Biochemist: The target is a TfoX/Sxy family regulator of competence genes from Pseudomonadota, and the binder is a nanobody.

The target sequence is: MSLDTARARALEIAIQLGSLGTITVSRFFGGAALLADGVQFAFVIKGSLYLRVNEESRPAFEALGAAPFSYAGRSKSVTVASYYEAPAEIVDDADELRNWAARSRQAALAALTRKPRPKRQRWG

The starting nanobody is: EVQLVESGGRLVRTGGSLRLSCAASGSTDSFFGEGWFRQAPGKEREVVALIIFIDGDTWHADFVKGRFTISRDNAKNTVYLQMNSLKPEDTAVYYCAAFDGTTDRYYWGQGTQVTVSS

Structure prediction before any mutation:
Amino acid sequence: MSLDTARARALEIAIQLGSLGTITVSRFFGGAALLADGVQFAFVIKGSLYLRVNEESRPAFEALGAAPFSYAGRSKSVTVASYYEAPAEIVDDADELRNWAARSRQAALAALTRKPRPKRQRWG
Amino acid sequence: EVQLVESGGRLVRTGGSLRLSCAASGSTDSFFGEGWFRQAPGKEREVVALIIFIDGDTWHADFVKGRFTISRDNAKNTVYLQMNSLKPEDTAVYYCAAFDGTTDRYYWGQGTQVTVSS
């Protein structure tokens, strides 16, 4: 339904974020994902931009009244705590958008450097 | 932990049909959606088709439109890719993938090879 619109919006945002490195856009199930050097740090669904957060950045989003991405699962609501909607104040200000997207890129990269789980093996 | 397992890939002739299956070995209750991806040797992985679980919306890439159809059987926790009018350029390893918002993880299958001969 809105997949083409989400991609167009993500491409506009990617242009604004060129200073963060090579920004690409790909399909993300209900919308479009933004990736920096192949690492997803944001996505657009139904016109809203969602930015990756971590424990350091989440309080700043919550202080602005931002909410995490959520959707109806089969039996109950699912909340994706690692992605928060960017408020209009951030999205409408190019300097703020760049600054907050840079924090999201850092959060996404930090998540990748955690020790990977071994496939089919548990250590505990 | 959820595992995705593709099956059904094989050698078929140009113009033939094939159905791929992606079975989940766990609960899909929190999946946002699932999709089929493909990668030919030396090429980048590309999105073939997507299905969104909340509303059942599907999307198909232009290069497969009218030939491939993604579908889901909720009772079997299985997503399918019906592939008709196959061409040699459809030769690739096909992967299924899903996003689970509860674990904040993309789950990928190991892939199934589809080879389309002249």

Where do they meet?

Structural biologist: On a patch of target strands and loops, where the aromatic F28, F29, F69 and Y71 are accompanied by the basic R27, R52 and R74. Numbering runs sequentially along each chain, not by an antibody scheme. All structures and outcomes here are computed, so each verdict rests on a predicted interface rather than an assay.

Biochemist: What does D29Y do in the nanobody's CDR1?

Structural biologist: Predicted affinity decreases. D29 lies against target R74, forming a salt bridge and a hydrogen bond between their backbones. Tyrosine cannot supply the negative charge, a likely cause, though the variant has no reliable pose to inspect. The start remains the incumbent, our best design so far.

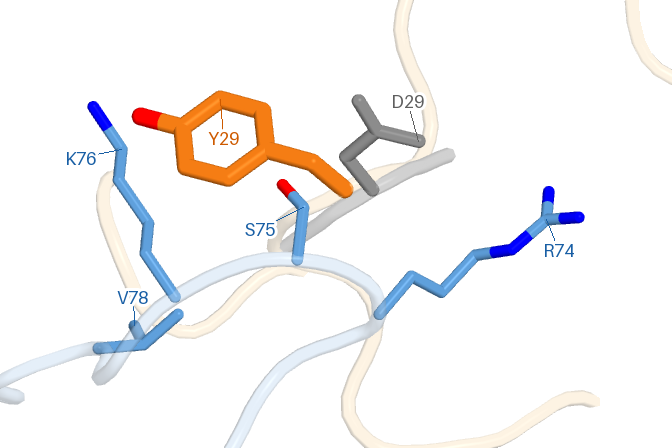
D29Y, with the old side chain in gray, the new in orange, and target R74, S75, K76 and V78 in blue. Here and below, any dashes link polar atoms that lie close in one sampled model; some don't hold up in repeat predictions, and the text doesn't count them.

Biochemist: And G101D, in CDR3?

Structural biologist: It scores far below the incumbent. G101 makes a backbone hydrogen bond to target Y71, whereas the aspartate variant cannot be placed with confidence. Adding bulk and charge where the backbone approaches an aromatic surface may be costly.

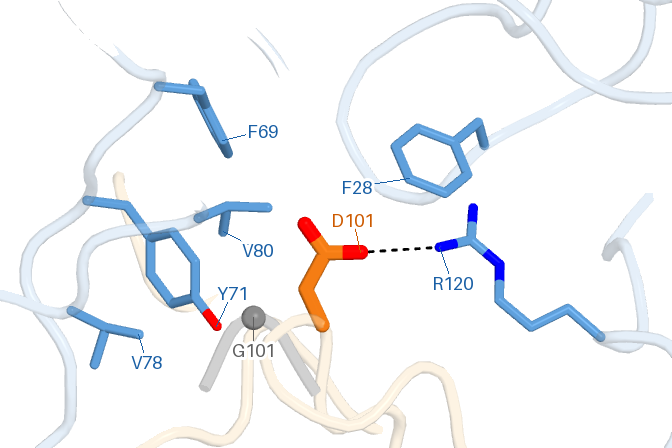
G101D with target F28, F69, Y71 and V80.

Biochemist: What about F99Y, in the same loop?

Structural biologist: That swap is predicted to strengthen binding, and it joins the incumbent. F99 rests against target F28, F29 and V80. Tyrosine keeps the phenylalanine contacts but loses V80, and binder V47 leaves target R27. An aromatic ring appears to suit this patch, but the contacts don't explain the gain.

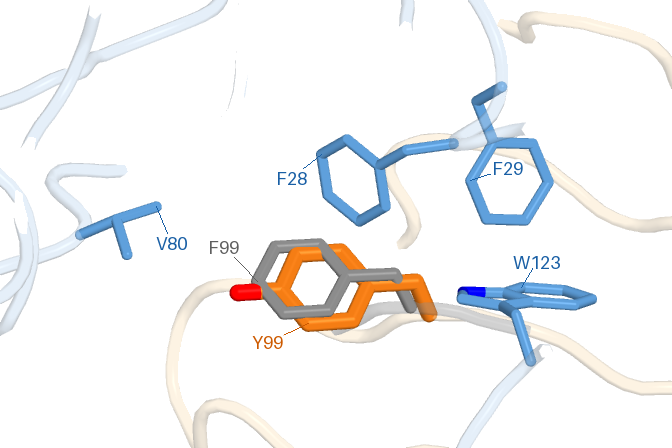
F99Y beside target F28, F29, V80 and W123.

Biochemist: With Y99 in place, how does D104G fare?

Structural biologist: Predicted affinity decreases sharply. This CDR3 aspartate forms a salt bridge with target R52 and a hydrogen bond to S82. Glycine has no side chain for either job and might also loosen the loop, although no dependable pose emerges to check that.

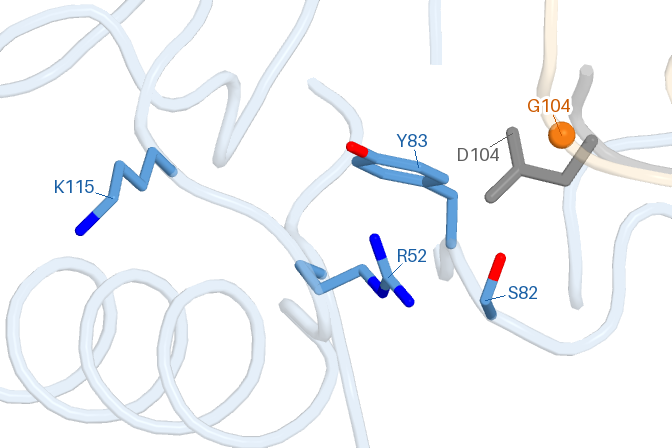
D104G with target R52, S82, Y83 and K115.

Biochemist: What does G101D do on this background?

Structural biologist: Again it scores far below the incumbent, with its placement uncertain. Glycine still makes the backbone hydrogen bond to target Y71 here, and having tyrosine at binder position 99 does not make aspartate acceptable.

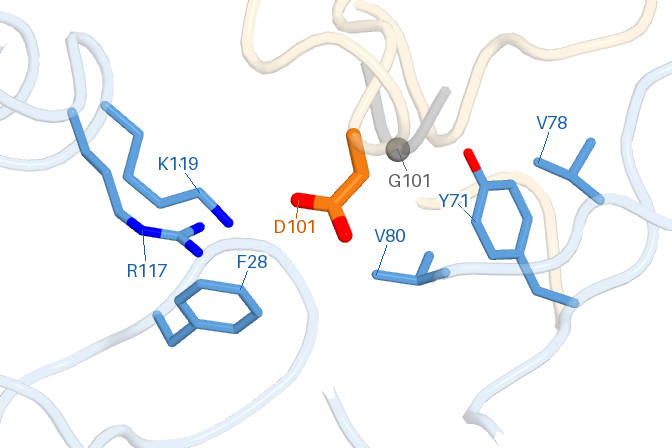
G101D near target F28, Y71, V78 and V80.

Biochemist: How about E34M, in CDR1?

Structural biologist: Predicted affinity is essentially unchanged, so E34 stays. Glutamate and methionine both just graze target F29, which may be why trading a charge for a hydrophobic chain matters so little.

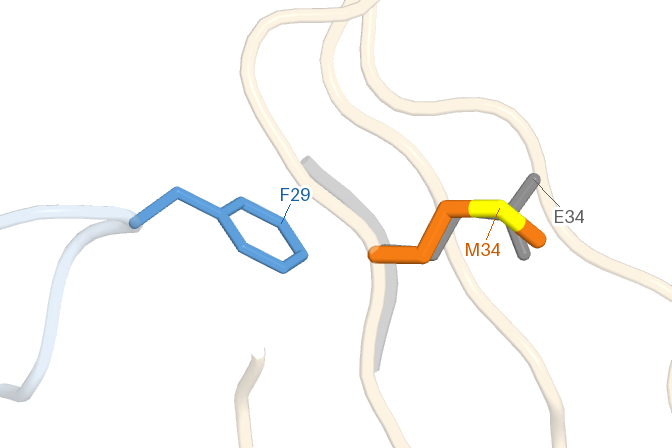
E34M beside target F29.

Biochemist: And D29Y, now alongside Y99?

Structural biologist: It is predicted to weaken binding greatly. In this incumbent, D29 shows no salt bridge but keeps its packing and backbone hydrogen bond with target R74. Tyrosine again yields no trustworthy pose. Aspartate's compact shape may therefore matter as well as its charge.

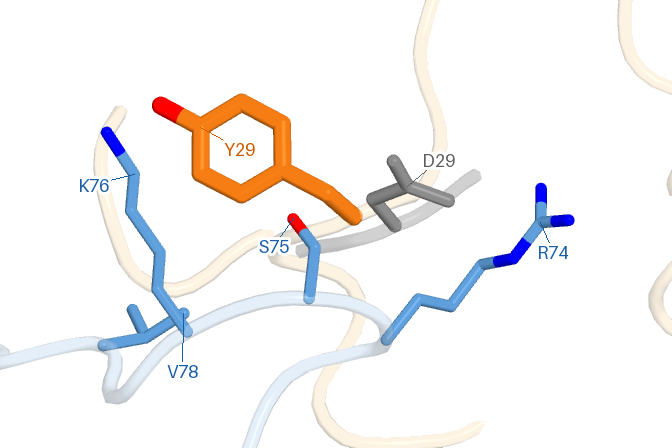
D29Y with target R74, S75, K76 and V78.

Biochemist: What happens next door, with T28A?

Structural biologist: The variant scores below the incumbent. T28, hydrogen-bonded to target R74 in the start, now only brushes it. Alanine has no consistent target contact, and the nanobody shifts. Threonine may help position CDR1, since so light a contact hardly explains the loss.

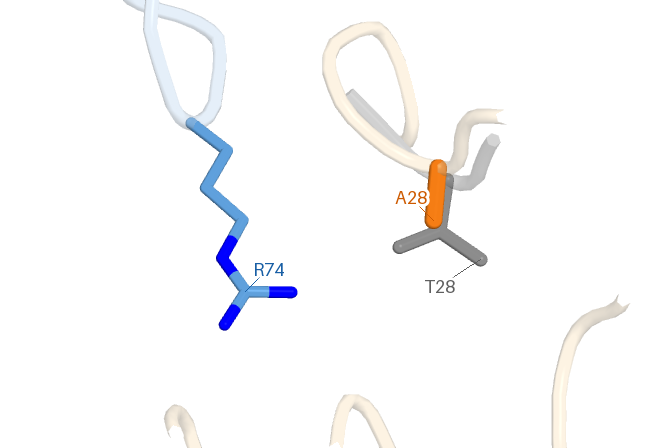
T28A and target R74.

Biochemist: Back in CDR3, what about T102L?

Structural biologist: Predicted affinity increases, making F99Y/T102L the incumbent. Both side chains only skim target Y71 and V78. Leucine may suit that nonpolar edge better than a hydroxyl-bearing threonine, but no new contact demonstrates it.

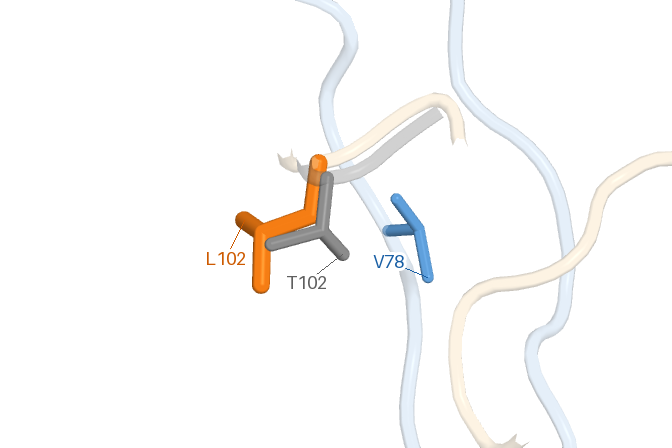
T102L beside target V78.

Biochemist: And Y106E, further along that loop?

Structural biologist: It is predicted to weaken binding. Y106 hydrogen-bonds to target Q40, while glutamate finds no lasting partner. Apparently an acid is not useful merely because the target site is rich in arginines.

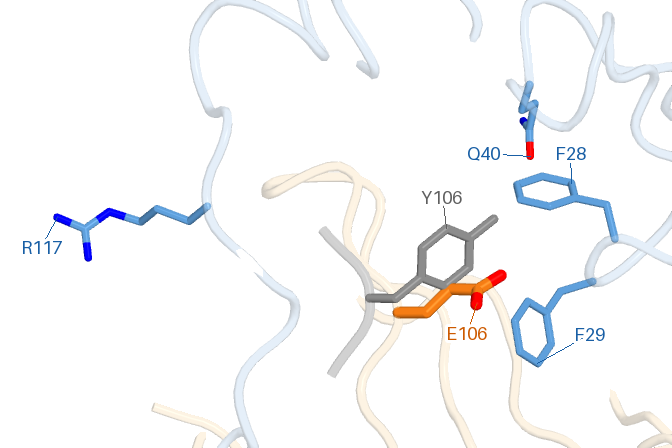
Y106E with target F28, F29, Q40 and R117.

Biochemist: What does I54G do in CDR2?

Structural biologist: It scores far above the incumbent and is carried forward with F99Y/T102L. Isoleucine presses against target A72, which glycine scarcely reaches. Since less contact does better, I infer that the branched side chain hinders seating, or that glycine permits a more favorable loop shape.

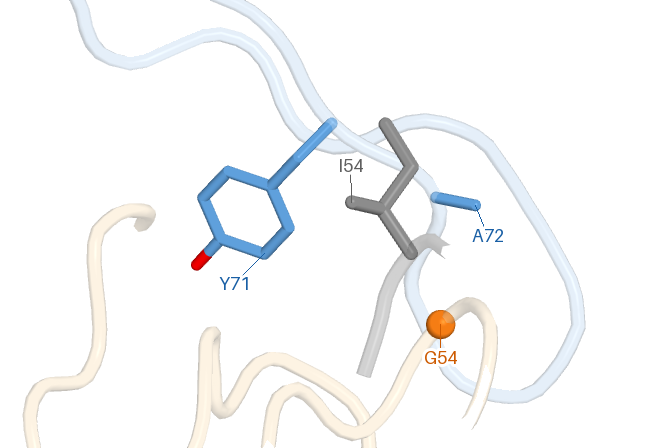
I54G beside target Y71 and A72.

Biochemist: How does F31D, in CDR1, compare with that design?

Structural biologist: Predicted affinity decreases steeply. Either residue makes only glancing contact with target Y71, but other positions change. Binder D29 loses the salt bridge to R74 that it has in this incumbent, and binder F37 and Y106 leave target G124 and R122, respectively. Binder R105 gains contact with target R117. The phenylalanine may support the interface indirectly by shaping CDR1.

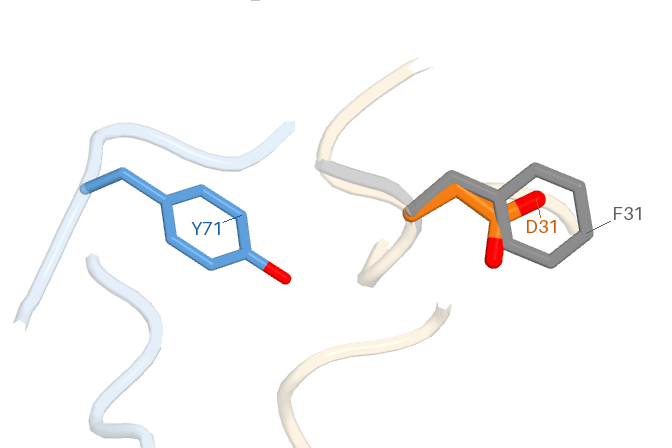
F31D and target Y71.

Biochemist: What about I52L, in CDR2?

Structural biologist: It scores about level with the incumbent, so I52 is retained. Both isomers sit against target F29, suggesting that this hydrophobic contact tolerates either branching pattern.

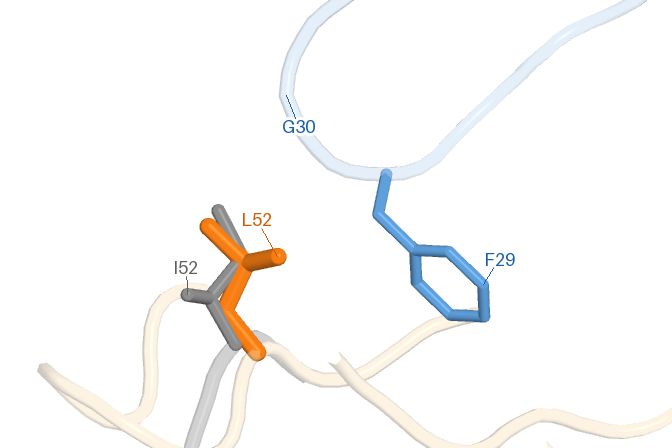
I52L with target F29 and G30.

Biochemist: What does Y106E do now that G54 is present?

Structural biologist: Predicted affinity decreases by a wide margin. In this incumbent, Y106 both bonds to target Q40 and lies along Q121, R122 and W123 in the target's C-terminal tail. Glutamate holds none of these. Binder F37 also loses target G124, and binder W108 loses its hydrogen bond to the R122 backbone. The tyrosine's broader role plausibly explains the larger penalty this time.

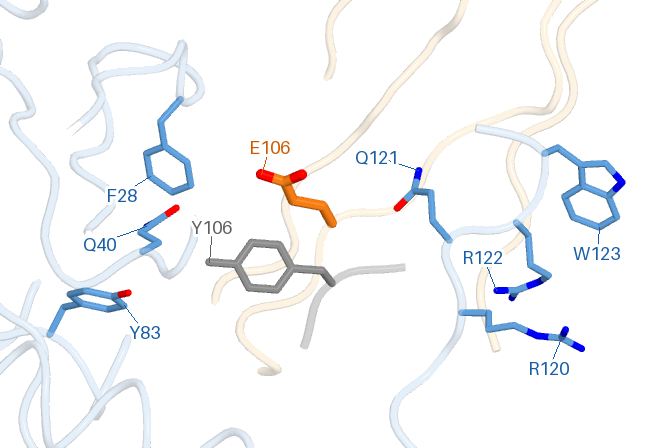
Y106E with target Q40, Q121, R122 and W123.

Biochemist: And G101K?

Structural biologist: That variant scores below the incumbent. Lysine keeps the backbone hydrogen bond to target Y71 and adds packing against F28, F43 and Y71, but the nanobody moves. Binder D29 trades packing on target R74 for contacts with S75 and K76, and binder F31 gains a backbone hydrogen bond with R74. Meanwhile, binder F32 and F37 lose target F69 and G124, respectively. With both charges disfavored at 101, limited room seems the common problem.

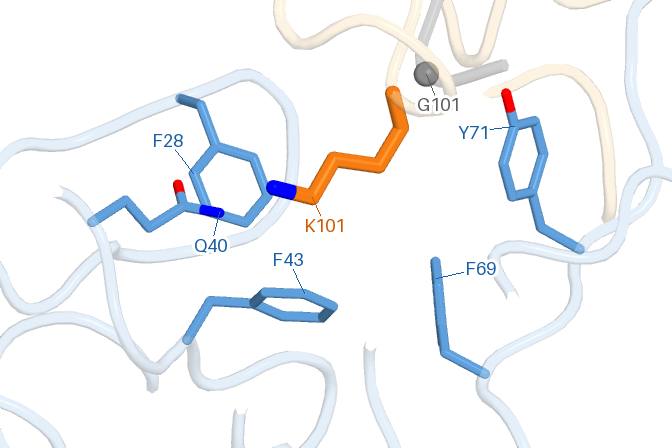
G101K, with the old binder overlaid on the new pose, near target F28, F43, F69 and Y71.

Biochemist: How does the neighboring D100W fare?

Structural biologist: It is predicted to weaken binding substantially. Tryptophan, like aspartate, hardly meets target Y71, and the pose changes. Binder Y106 gains target F29, but binder D29 stops packing against R74, and binder F37 and W108 lose their respective contacts with G124 and the R122 backbone. Perhaps the bulky ring reshapes CDR3.

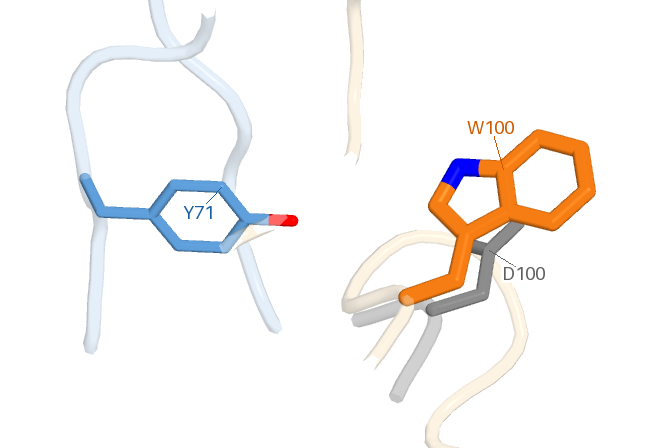
D100W beside target Y71.

Biochemist: What about Y106I?

Structural biologist: Predicted affinity decreases. Isoleucine settles against target F29, giving up tyrosine's Q40 hydrogen bond and tail contacts. Binder F32 and I52 gain target G30, but binder F37, L50 and W108 lose contacts with target G124, W123 and R122, respectively. Hydrophobicity alone seems a poor substitute for a ring carrying a hydroxyl.

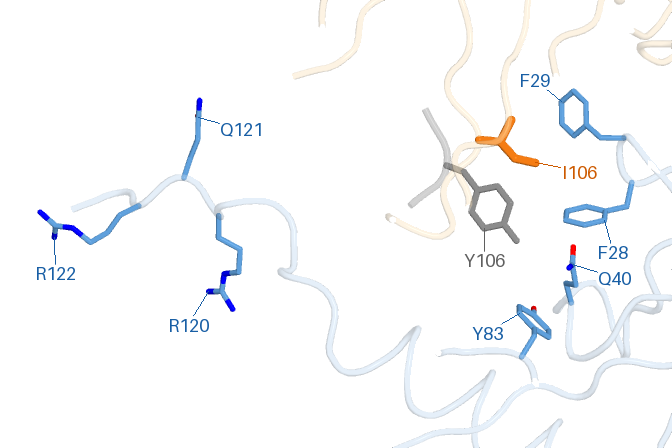
Y106I with target F29, Q40, Q121 and R122.

Biochemist: Which design ranks highest overall?

Structural biologist: F99Y/T102L/I54G, which scores far above the start and has a confidently predicted interface.

Its sequence is: EVQLVESGGRLVRTGGSLRLSCAASGSTDSFFGEGWFRQAPGKEREVVALIIFGDGDTWHADFVKGRFTISRDNAKNTVYLQMNSLKPEDTAVYYCAAYDGLTDRYYWGQGTQVTVSS

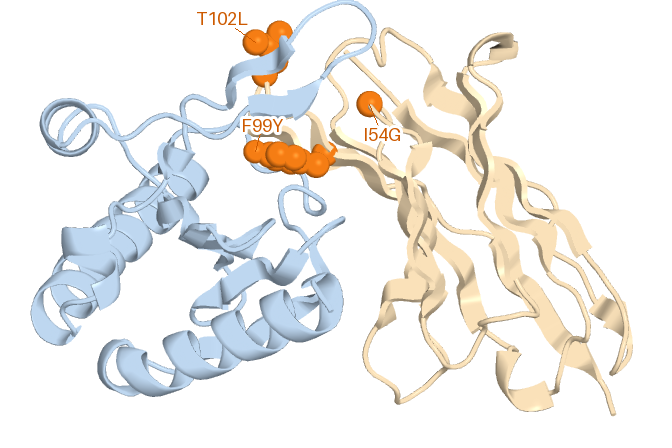
The final complex, with the target in pale blue, the binder in pale orange and the F99Y/T102L/I54G positions as orange spheres.

Biochemist: So what does this target want from a binder?

Structural biologist: The predictions favor a hydrophobic center with polar anchors around it. Binder F32 and Y99 cover target F28 and F29, with F32 also reaching I45, F69 and Y71. Binder L50 and I52 add aliphatic contact with F29, and leucine serves equally at 52. Aspartates at binder 29 and 104 pair with target R74 and with R52 and K115, respectively. Tyrosine at 106 links target Q40 to the tail, which framework F37 and W108 also hold. The roles of binder F32, F37, L50 and W108 rest on modelled contacts alone, since no swap tests them.

Elsewhere on the binder, the predictions favor glycine at 54 and 101 and leucine at 102. They disfavor removing the anchoring aspartates, putting a charged side chain at 101, or replacing Y106 with glutamate or isoleucine. They also favor keeping T28, F31 and D100: a residue that scarcely contacts the target is not necessarily free to change.